Scientist: The surface this minibinder covers is a strand, nearby helices and a loop of an Acinetobacter GmrSD restriction endonuclease N-terminal domain-containing protein.

Target: MKISEFNALIKPIERPIRNFHCGFNYLETWIQGESEYCADGIDFTPDFQRGHVWTEQQQVYFLENVLRRIVDERGLTICFNNPAWRETDLTGDLPDQTVCVDGLQRLTAIRKFIKGELTVFGIKHNDLPMRVILRDLRIVIQMYDFQNKKDLLQFYLDINSGGTAHTEVELNRVRALMKEKEEG

Starting binder: MRRRFYFYVRLKGDKSYVIPVELAVEPPPGPNYVEIPASEEEIEAFESGRITPEELAELARRLRR

This is the structural model for those sequences.
Amino acid sequence: MKISEFNALIKPIERPIRNFHCGFNYLETWIQGESEYCADGIDFTPDFQRGHVWTEQQQVYFLENVLRRIVDERGLTICFNNPAWRETDLTGDLPDQTVCVDGLQRLTAIRKFIKGELTVFGIKHNDLPMRVILRDLRIVIQMYDFQNKKDLLQFYLDINSGGTAHTEVELNRVRALMKEKEEG
Amino acid sequence: MRRRFYFYVRLKGDKSYVIPVELAVEPPPGPNYVEIPASEEEIEAFESGRITPEELAELARRLRR
Repeated sequence: MKISEFNALIKPIERPIRNFHCGFNYLETWIQGESEYCADGIDFTPDFQRGHVWTEQQQVYFLENVLRRIVDERGLTICFNNPAWRETDLTGDLPDQTVCVDGLQRLTAIRKFIKGELTVFGIKHNDLPMRVILRDLRIVIQMYDFQNKKDLLQFYLDINSGGTAHTEVELNRVRALMKEKEEG
Repeated sequence: MRRRFYFYVRLKGDKSYVIPVELAVEPPPGPNYVEIPASEEEIEAFESGRITPEELAELARRLRR
């Protein structure tokens, strides 16, 4: 099978243009810096992202599992998209903006912990041993550069359909947004 | 899988930010960001303030050329 035949059949997506690990303690530096590169900052609530937020109890429970090393690399991955991230001309209908595609609830919990707004096992982030802060608390940032909303919505559906993380109502709302883009 | 350390430097005009990162794959090239290879010792120096974000941004601007 030739590579052109494979690509026509399977239609693989492109790999993320960045997939790097950094410490929790550098997350605000990254967010603030990337927000200055976008006209309207980072969009954490794009129209396809559910508006539901974790309770504080759910945020604390997630962070307990992080500190106990129960949460693996997948659970510490936050996915973003920006069609202009390579600083090239836009070729599709998505604007020059970084948007959070996946992991918003986990990201929100992590940011609150870094800011001292949560206590986990009776401990605030900045009171943890320095070795834990510098070596054990890491996030994976994935950056995609999808050019078209249709492809981004399809990606969102695909990454959220393989598990049971979303209700059919939430997934059907995204499917309806996709039909709107196709019909104009 | 063995990850490698870098200083990730993002540049836009006079503005910049620097974070230490680990990458499992070779970083792709880009005009407004520079990944500077770093040893563990250099990462520790950055964490302690012995290497500053301003020094790394200056180096990144030179390397971008």

Colleague: Every structure and binding effect we discuss is computed, not measured.

Scientist: We begin with Leu23Ile+Glu47Asp. Leu23 rests on target Phe20, while Glu47 touches target Leu134 and salt-bridges Arg135.

Colleague: Predicted affinity decreases. Ile23 makes no steady contact, and Asp47 hydrogen-bonds to target Tyr26, perhaps being too short for the old salt bridge.

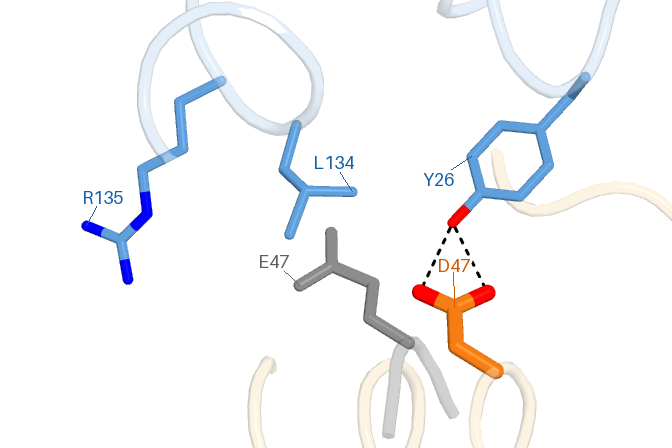
Glu47Asp beside target Tyr26, Leu134 and Arg135, with the old side chain gray, the new orange and the target blue. In every panel, a dashed line is a polar contact in that particular model; the text follows the consensus of the predictions, so the two can differ.

Scientist: And Leu11Val+Glu22Asp+Leu23Glu? Leu11's backbone bonds to target Tyr37, Glu22 pairs backbones with target His21 and salt-bridges Arg138, and Leu23 covers target Phe20.

Colleague: The calculation strongly disfavors it. No reliable binding arrangement emerges, so the cause is unclear.

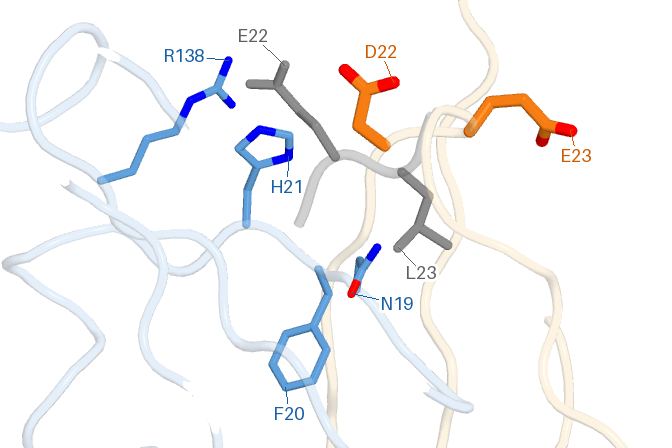
Glu22Asp+Leu23Glu near target Asn19, Phe20, His21 and Arg138.

Scientist: What of Lys12Arg+Phe46His? Lys12 packs and hydrogen-bonds with target Tyr37, and Phe46 meets target Tyr26.

Colleague: The predicted effect is strongly negative, and the binder's placement becomes uncertain. Histidine's polarity or arginine's bulk might disturb that packing.

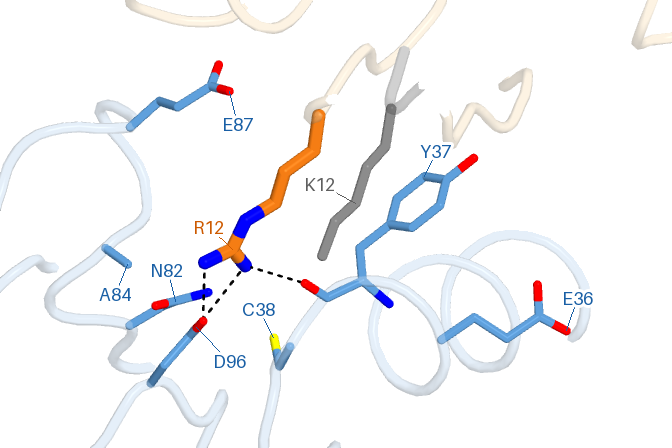
Lys12Arg near target Glu36, Tyr37 and Cys38.

Scientist: In Ala24Asp+Pro28Leu, Ala24 has no steady partner and Pro28 grazes target Arg18.

Colleague: This is predicted to be advantageous and becomes the working design. Asp24 also lacks a partner, while Leu28 lies against target Arg18. Better loop packing may explain the gain, though neither substitution is isolated.

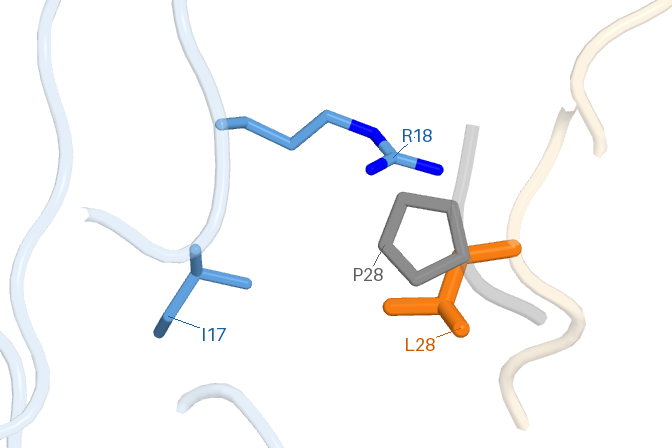
Pro28Leu beside target Ile17 and Arg18.

Scientist: Next comes Tyr8Leu+Val25Ala. Tyr8 contacts target Phe20 and Trp85, and Val25 brushes target Arg18.

Colleague: Predicted affinity increases, and both are kept. Their contacts persist, while binder Leu28 and Tyr33 reach target Arg86 and Trp85, respectively. Smaller side chains may let their neighbors settle closer.

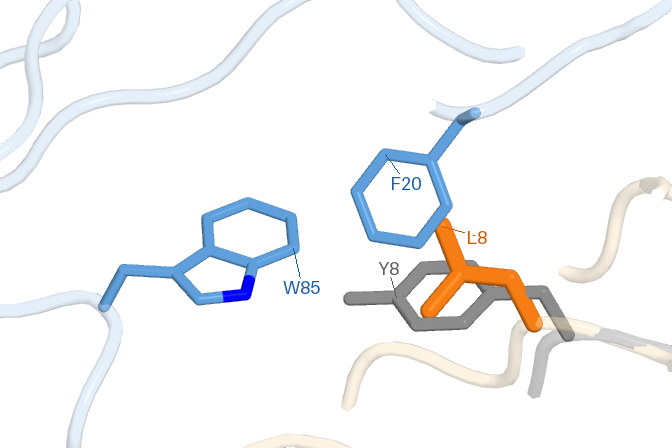
Tyr8Leu with target Phe20 and Trp85.

Scientist: What about Ile19Glu+Glu22Asp, on the second strand? Ile19 sits against target Tyr26, Thr29 and Trp30, and Glu22 holds target His21 and Arg138.

Colleague: It is far inferior by the score, with no dependable pose. Burying a charge among aromatic rings is probably costly, although Asp22 may contribute.

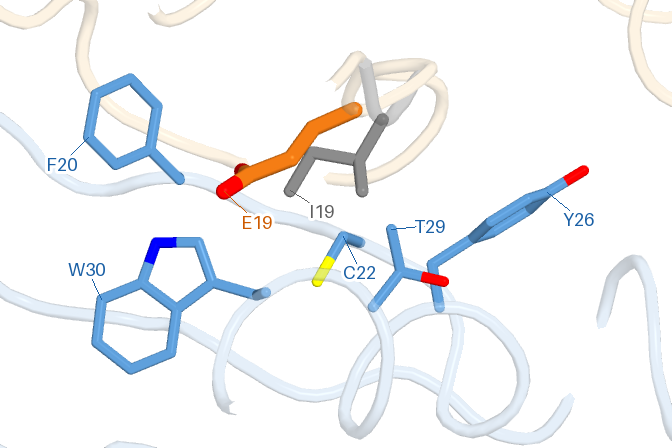
Ile19Glu, overlaid on the earlier pose, near target Tyr26, Thr29 and Trp30.

Scientist: And Leu23Met+Asp24Leu+Ala25Val? Leu23 contacts target Arg18 and Phe20; the other two skim target Asn19 and Arg18, respectively.

Colleague: Predicted affinity decreases sharply. Met23 keeps only target Phe20, the following loop changes contacts, and binder Arg3 approaches target Arg138, suggesting charge repulsion.

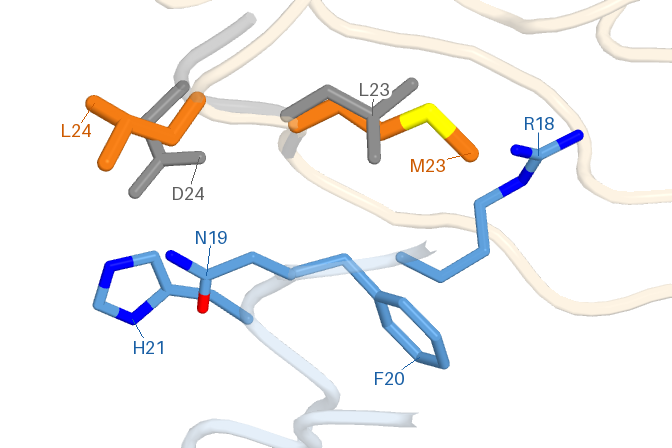
Leu23Met+Asp24Leu along target Arg18, Asn19, Phe20 and His21.

Scientist: Then Arg3Leu+Tyr17Phe. Arg3 touches target His21 and salt-bridges Glu73; Tyr17 lies along a target helix, hydrogen-bonding to its Trp30 and Glu34.

Colleague: The pair is predicted to be tolerated, scoring about the same, and is not adopted. Leu3 still meets target His21 and Phe17 still covers the helix, so packing may matter more here than the lost polar bonds.

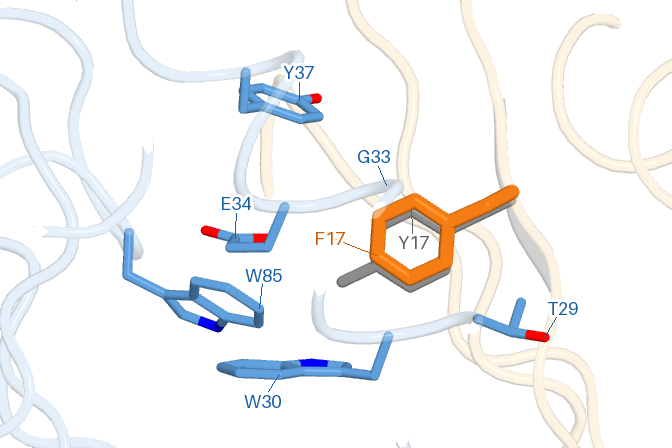
Tyr17Phe beside target Thr29, Trp30, Gly33 and Glu34.

Scientist: How does Tyr6His+Arg10Ile+Leu23Glu fare? Tyr6 has no steady contact. Arg10 salt-bridges target Glu34 and contacts Tyr37 and Trp85, while Leu23 rests on target Arg18 and Phe20.

Colleague: The calculation favors it, and all three enter the working design. His6 grazes target Arg18, and Ile10 packs against target Gly33 and Tyr37. Glu23 keeps target Phe20, salt-bridges Arg18 and hydrogen-bonds to Asn19's backbone. That charge pairing plausibly helps, but Glu23 also appears in the disfavored second round, so its companions seem to matter.

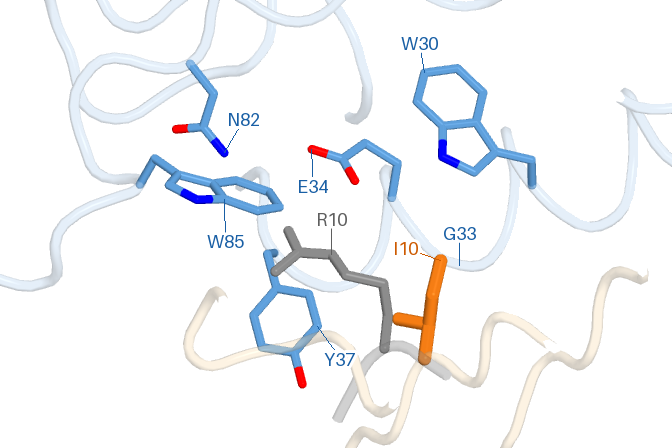
Arg10Ile near target Gly33, Glu34, Tyr37 and Trp85.

Scientist: Ile10Asn+Pro20Met changes that isoleucine, plus the proline on target Tyr26.

Colleague: It is predicted to be very damaging. The binder shifts: Asn10 scarcely reaches target Glu36, Met20 pairs backbones with target His21, and binder Leu8 leaves target Phe20. Losing nonpolar packing while freeing a backbone NH may encourage a different strand alignment.

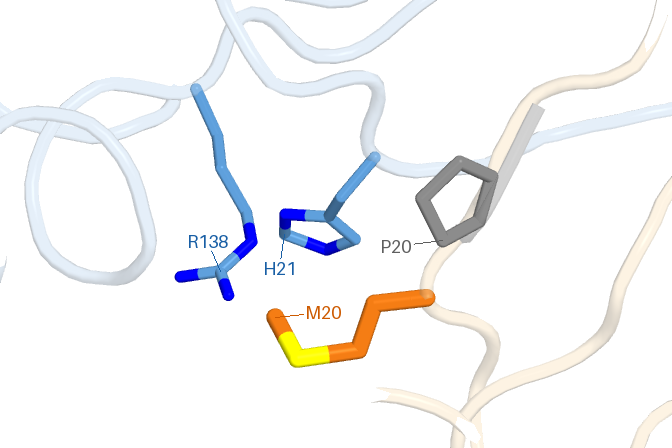
Pro20Met near target His21 and Arg138, with the old binder overlaid on the new pose.

Scientist: And Tyr17Gln+Leu28Ile+Glu47Arg? Tyr17 now covers target Thr29, Gln32 and Gly33 and bonds to Glu36. Leu28 touches target Ile17, and Glu47 pairs with target Arg135.

Colleague: The predicted effect is strongly negative, leaving no trustworthy pose. Plausibly glutamine cannot replace the ring's broad surface, and Arg47 repels target Arg135.

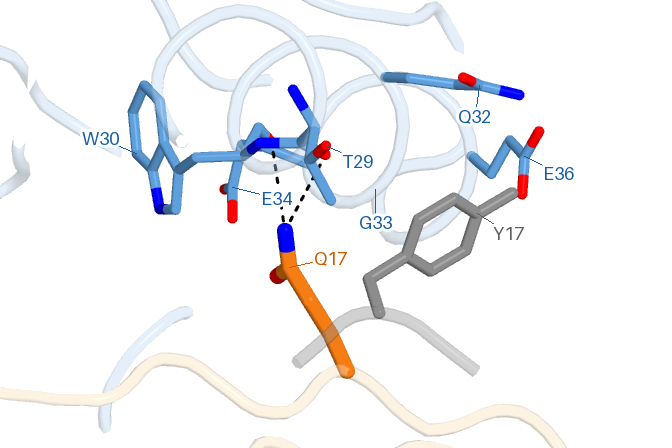
Tyr17Gln beside target Thr29, Gln32, Gly33 and Glu36.

Scientist: In Lys12Val+Pro31Met, Lys12 lies against target Glu36 and Tyr37, and Pro31 just reaches target Trp85.

Colleague: Predicted affinity decreases greatly. Neither replacement makes steady contact, and binder Ile10 and Leu11 lose their hold on target Tyr37. Lysine's long chain may help seat this strand.

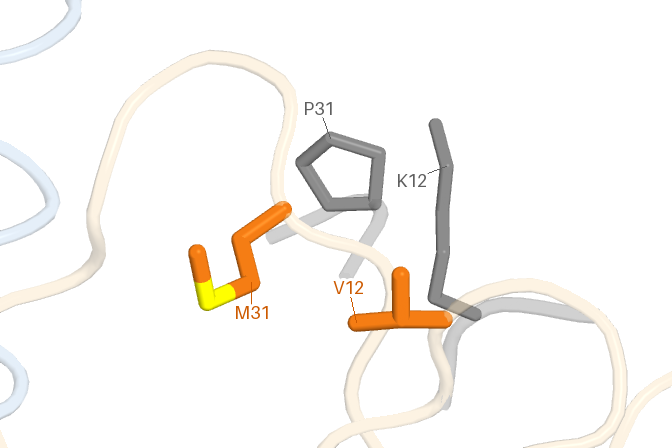
Lys12Val+Pro31Met, with the old binder overlaid on the new pose and no target residue near enough to draw.

Scientist: What about Pro20Met+Pro27Gln? These prolines contact target Tyr26 and Arg18, respectively.

Colleague: It is heavily disfavored by the calculation. Met20 retains target Tyr26, but Gln27 only brushes target Asn19, which binder Glu23 releases. Proline's rigidity may keep this stretch aligned.

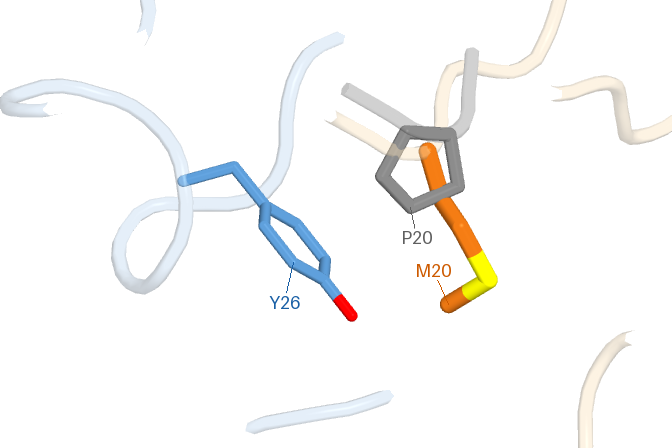
Pro20Met beside target Tyr26.

Scientist: And Glu22Asp+Glu47Ala? Glu22 pairs backbones with target His21; Glu47 contacts target Leu134 and Arg135.

Colleague: It is inferior by the score. Asp22 gains a salt bridge to target Arg138, while Ala47 keeps only target Leu134. Losing Glu47's charge pair may outweigh the gain, even though binder Glu44 takes over target Arg135.

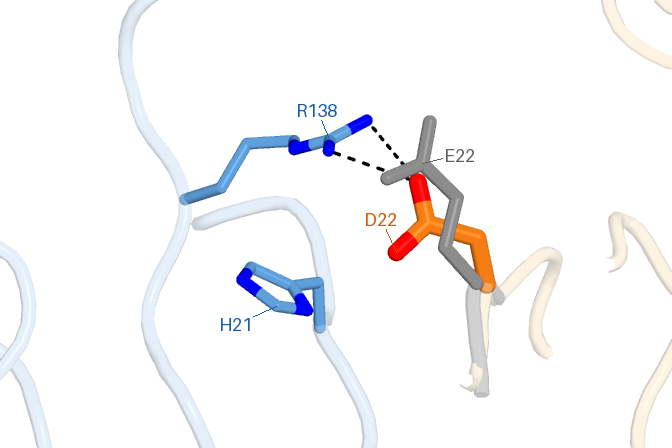
Glu22Asp with target His21 and Arg138.

Scientist: Leu28Tyr+Gly30Met alters the loop, where Leu28 meets target Ile17 and Gly30 skims target Trp85.

Colleague: The predicted effect is neutral, so the working design stays. Tyr28 meets target Arg86, and Met30 covers target Ile17, Arg18 and Trp85. The loss of binder Glu23's bond to target Asn19 may offset that packing.

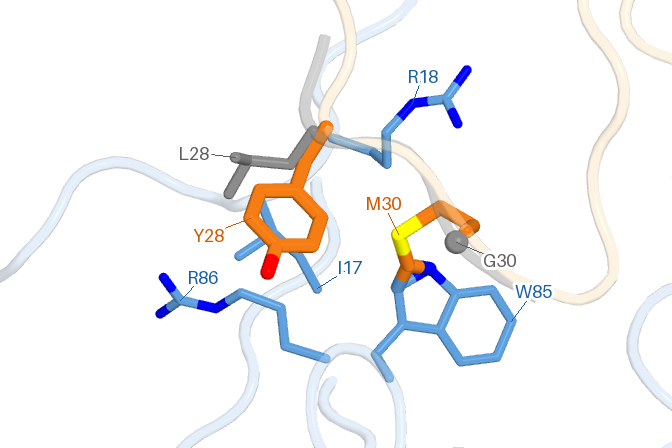
Leu28Tyr+Gly30Met near target Ile17, Arg18, Trp85 and Arg86.

Scientist: What of Tyr17Gln+Glu47Arg, changing the ring on the target helix and the partner of target Arg135?

Colleague: It is predicted to be severely damaging, with no credible placement. The earlier loss therefore does not require Leu28Ile, though ring removal and charge reversal remain unseparated as likely causes.

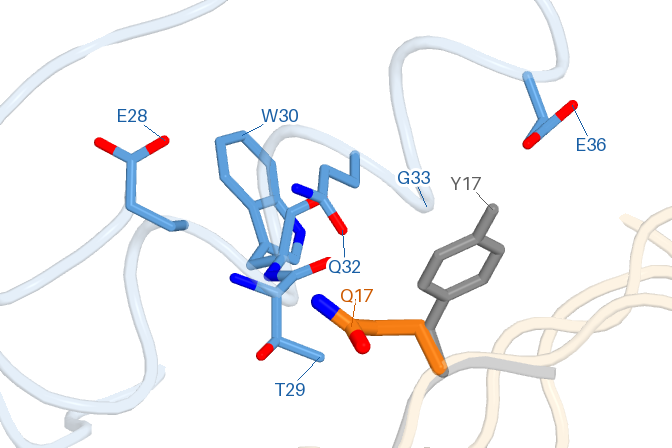
Tyr17Gln, overlaid on the earlier pose, near target Thr29, Gln32, Gly33 and Glu36.

Scientist: Which design is best overall?

Colleague: The one carrying Tyr6His+Tyr8Leu+Arg10Ile+Leu23Glu+Ala24Asp+Val25Ala+Pro28Leu. It is far superior to the start by the score, with a confidently predicted interface.

Its sequence: MRRRFHFLVILKGDKSYVIPVEEDAEPLPGPNYVEIPASEEEIEAFESGRITPEELAELARRLRR

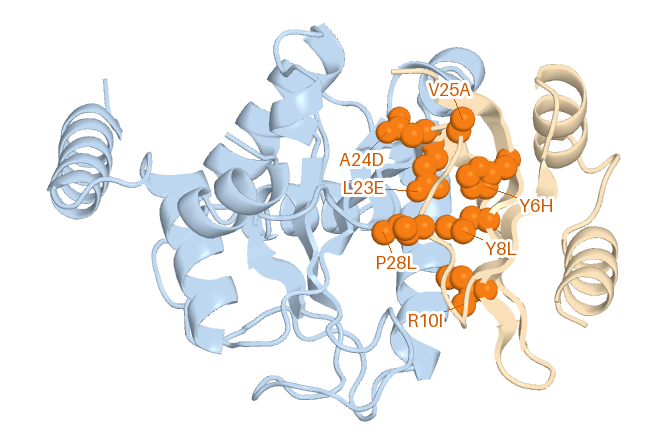
The final complex, with the target pale blue, the binder pale orange and side chains differing from the start as orange spheres.

Scientist: So what does this target want from a binder?

Colleague: The substitutions come in groups, so individual preferences are inferences. The predictions favor a nonpolar center: binder Leu8 and Val21 on target Phe20, and binder Ile19, Pro20 and Phe46 around target Tyr26. Along the helix bearing target Gly33 and Tyr37, they favor binder Ile10, a long Lys12 and an aromatic ring at position 17.

At the edges, they favor backbone pairing between binder Glu22 and target His21, with acids facing arginines: binder Glu23 and Glu35 at target Arg18, and binder Glu47 at target Arg135.

They disfavor binder combinations that put a charge at 19, remove the ring at 17, replace Lys12 or Pro20, shorten Glu22, or shorten Glu47 or reverse its charge. Extra contacts alone do not guarantee higher predicted affinity.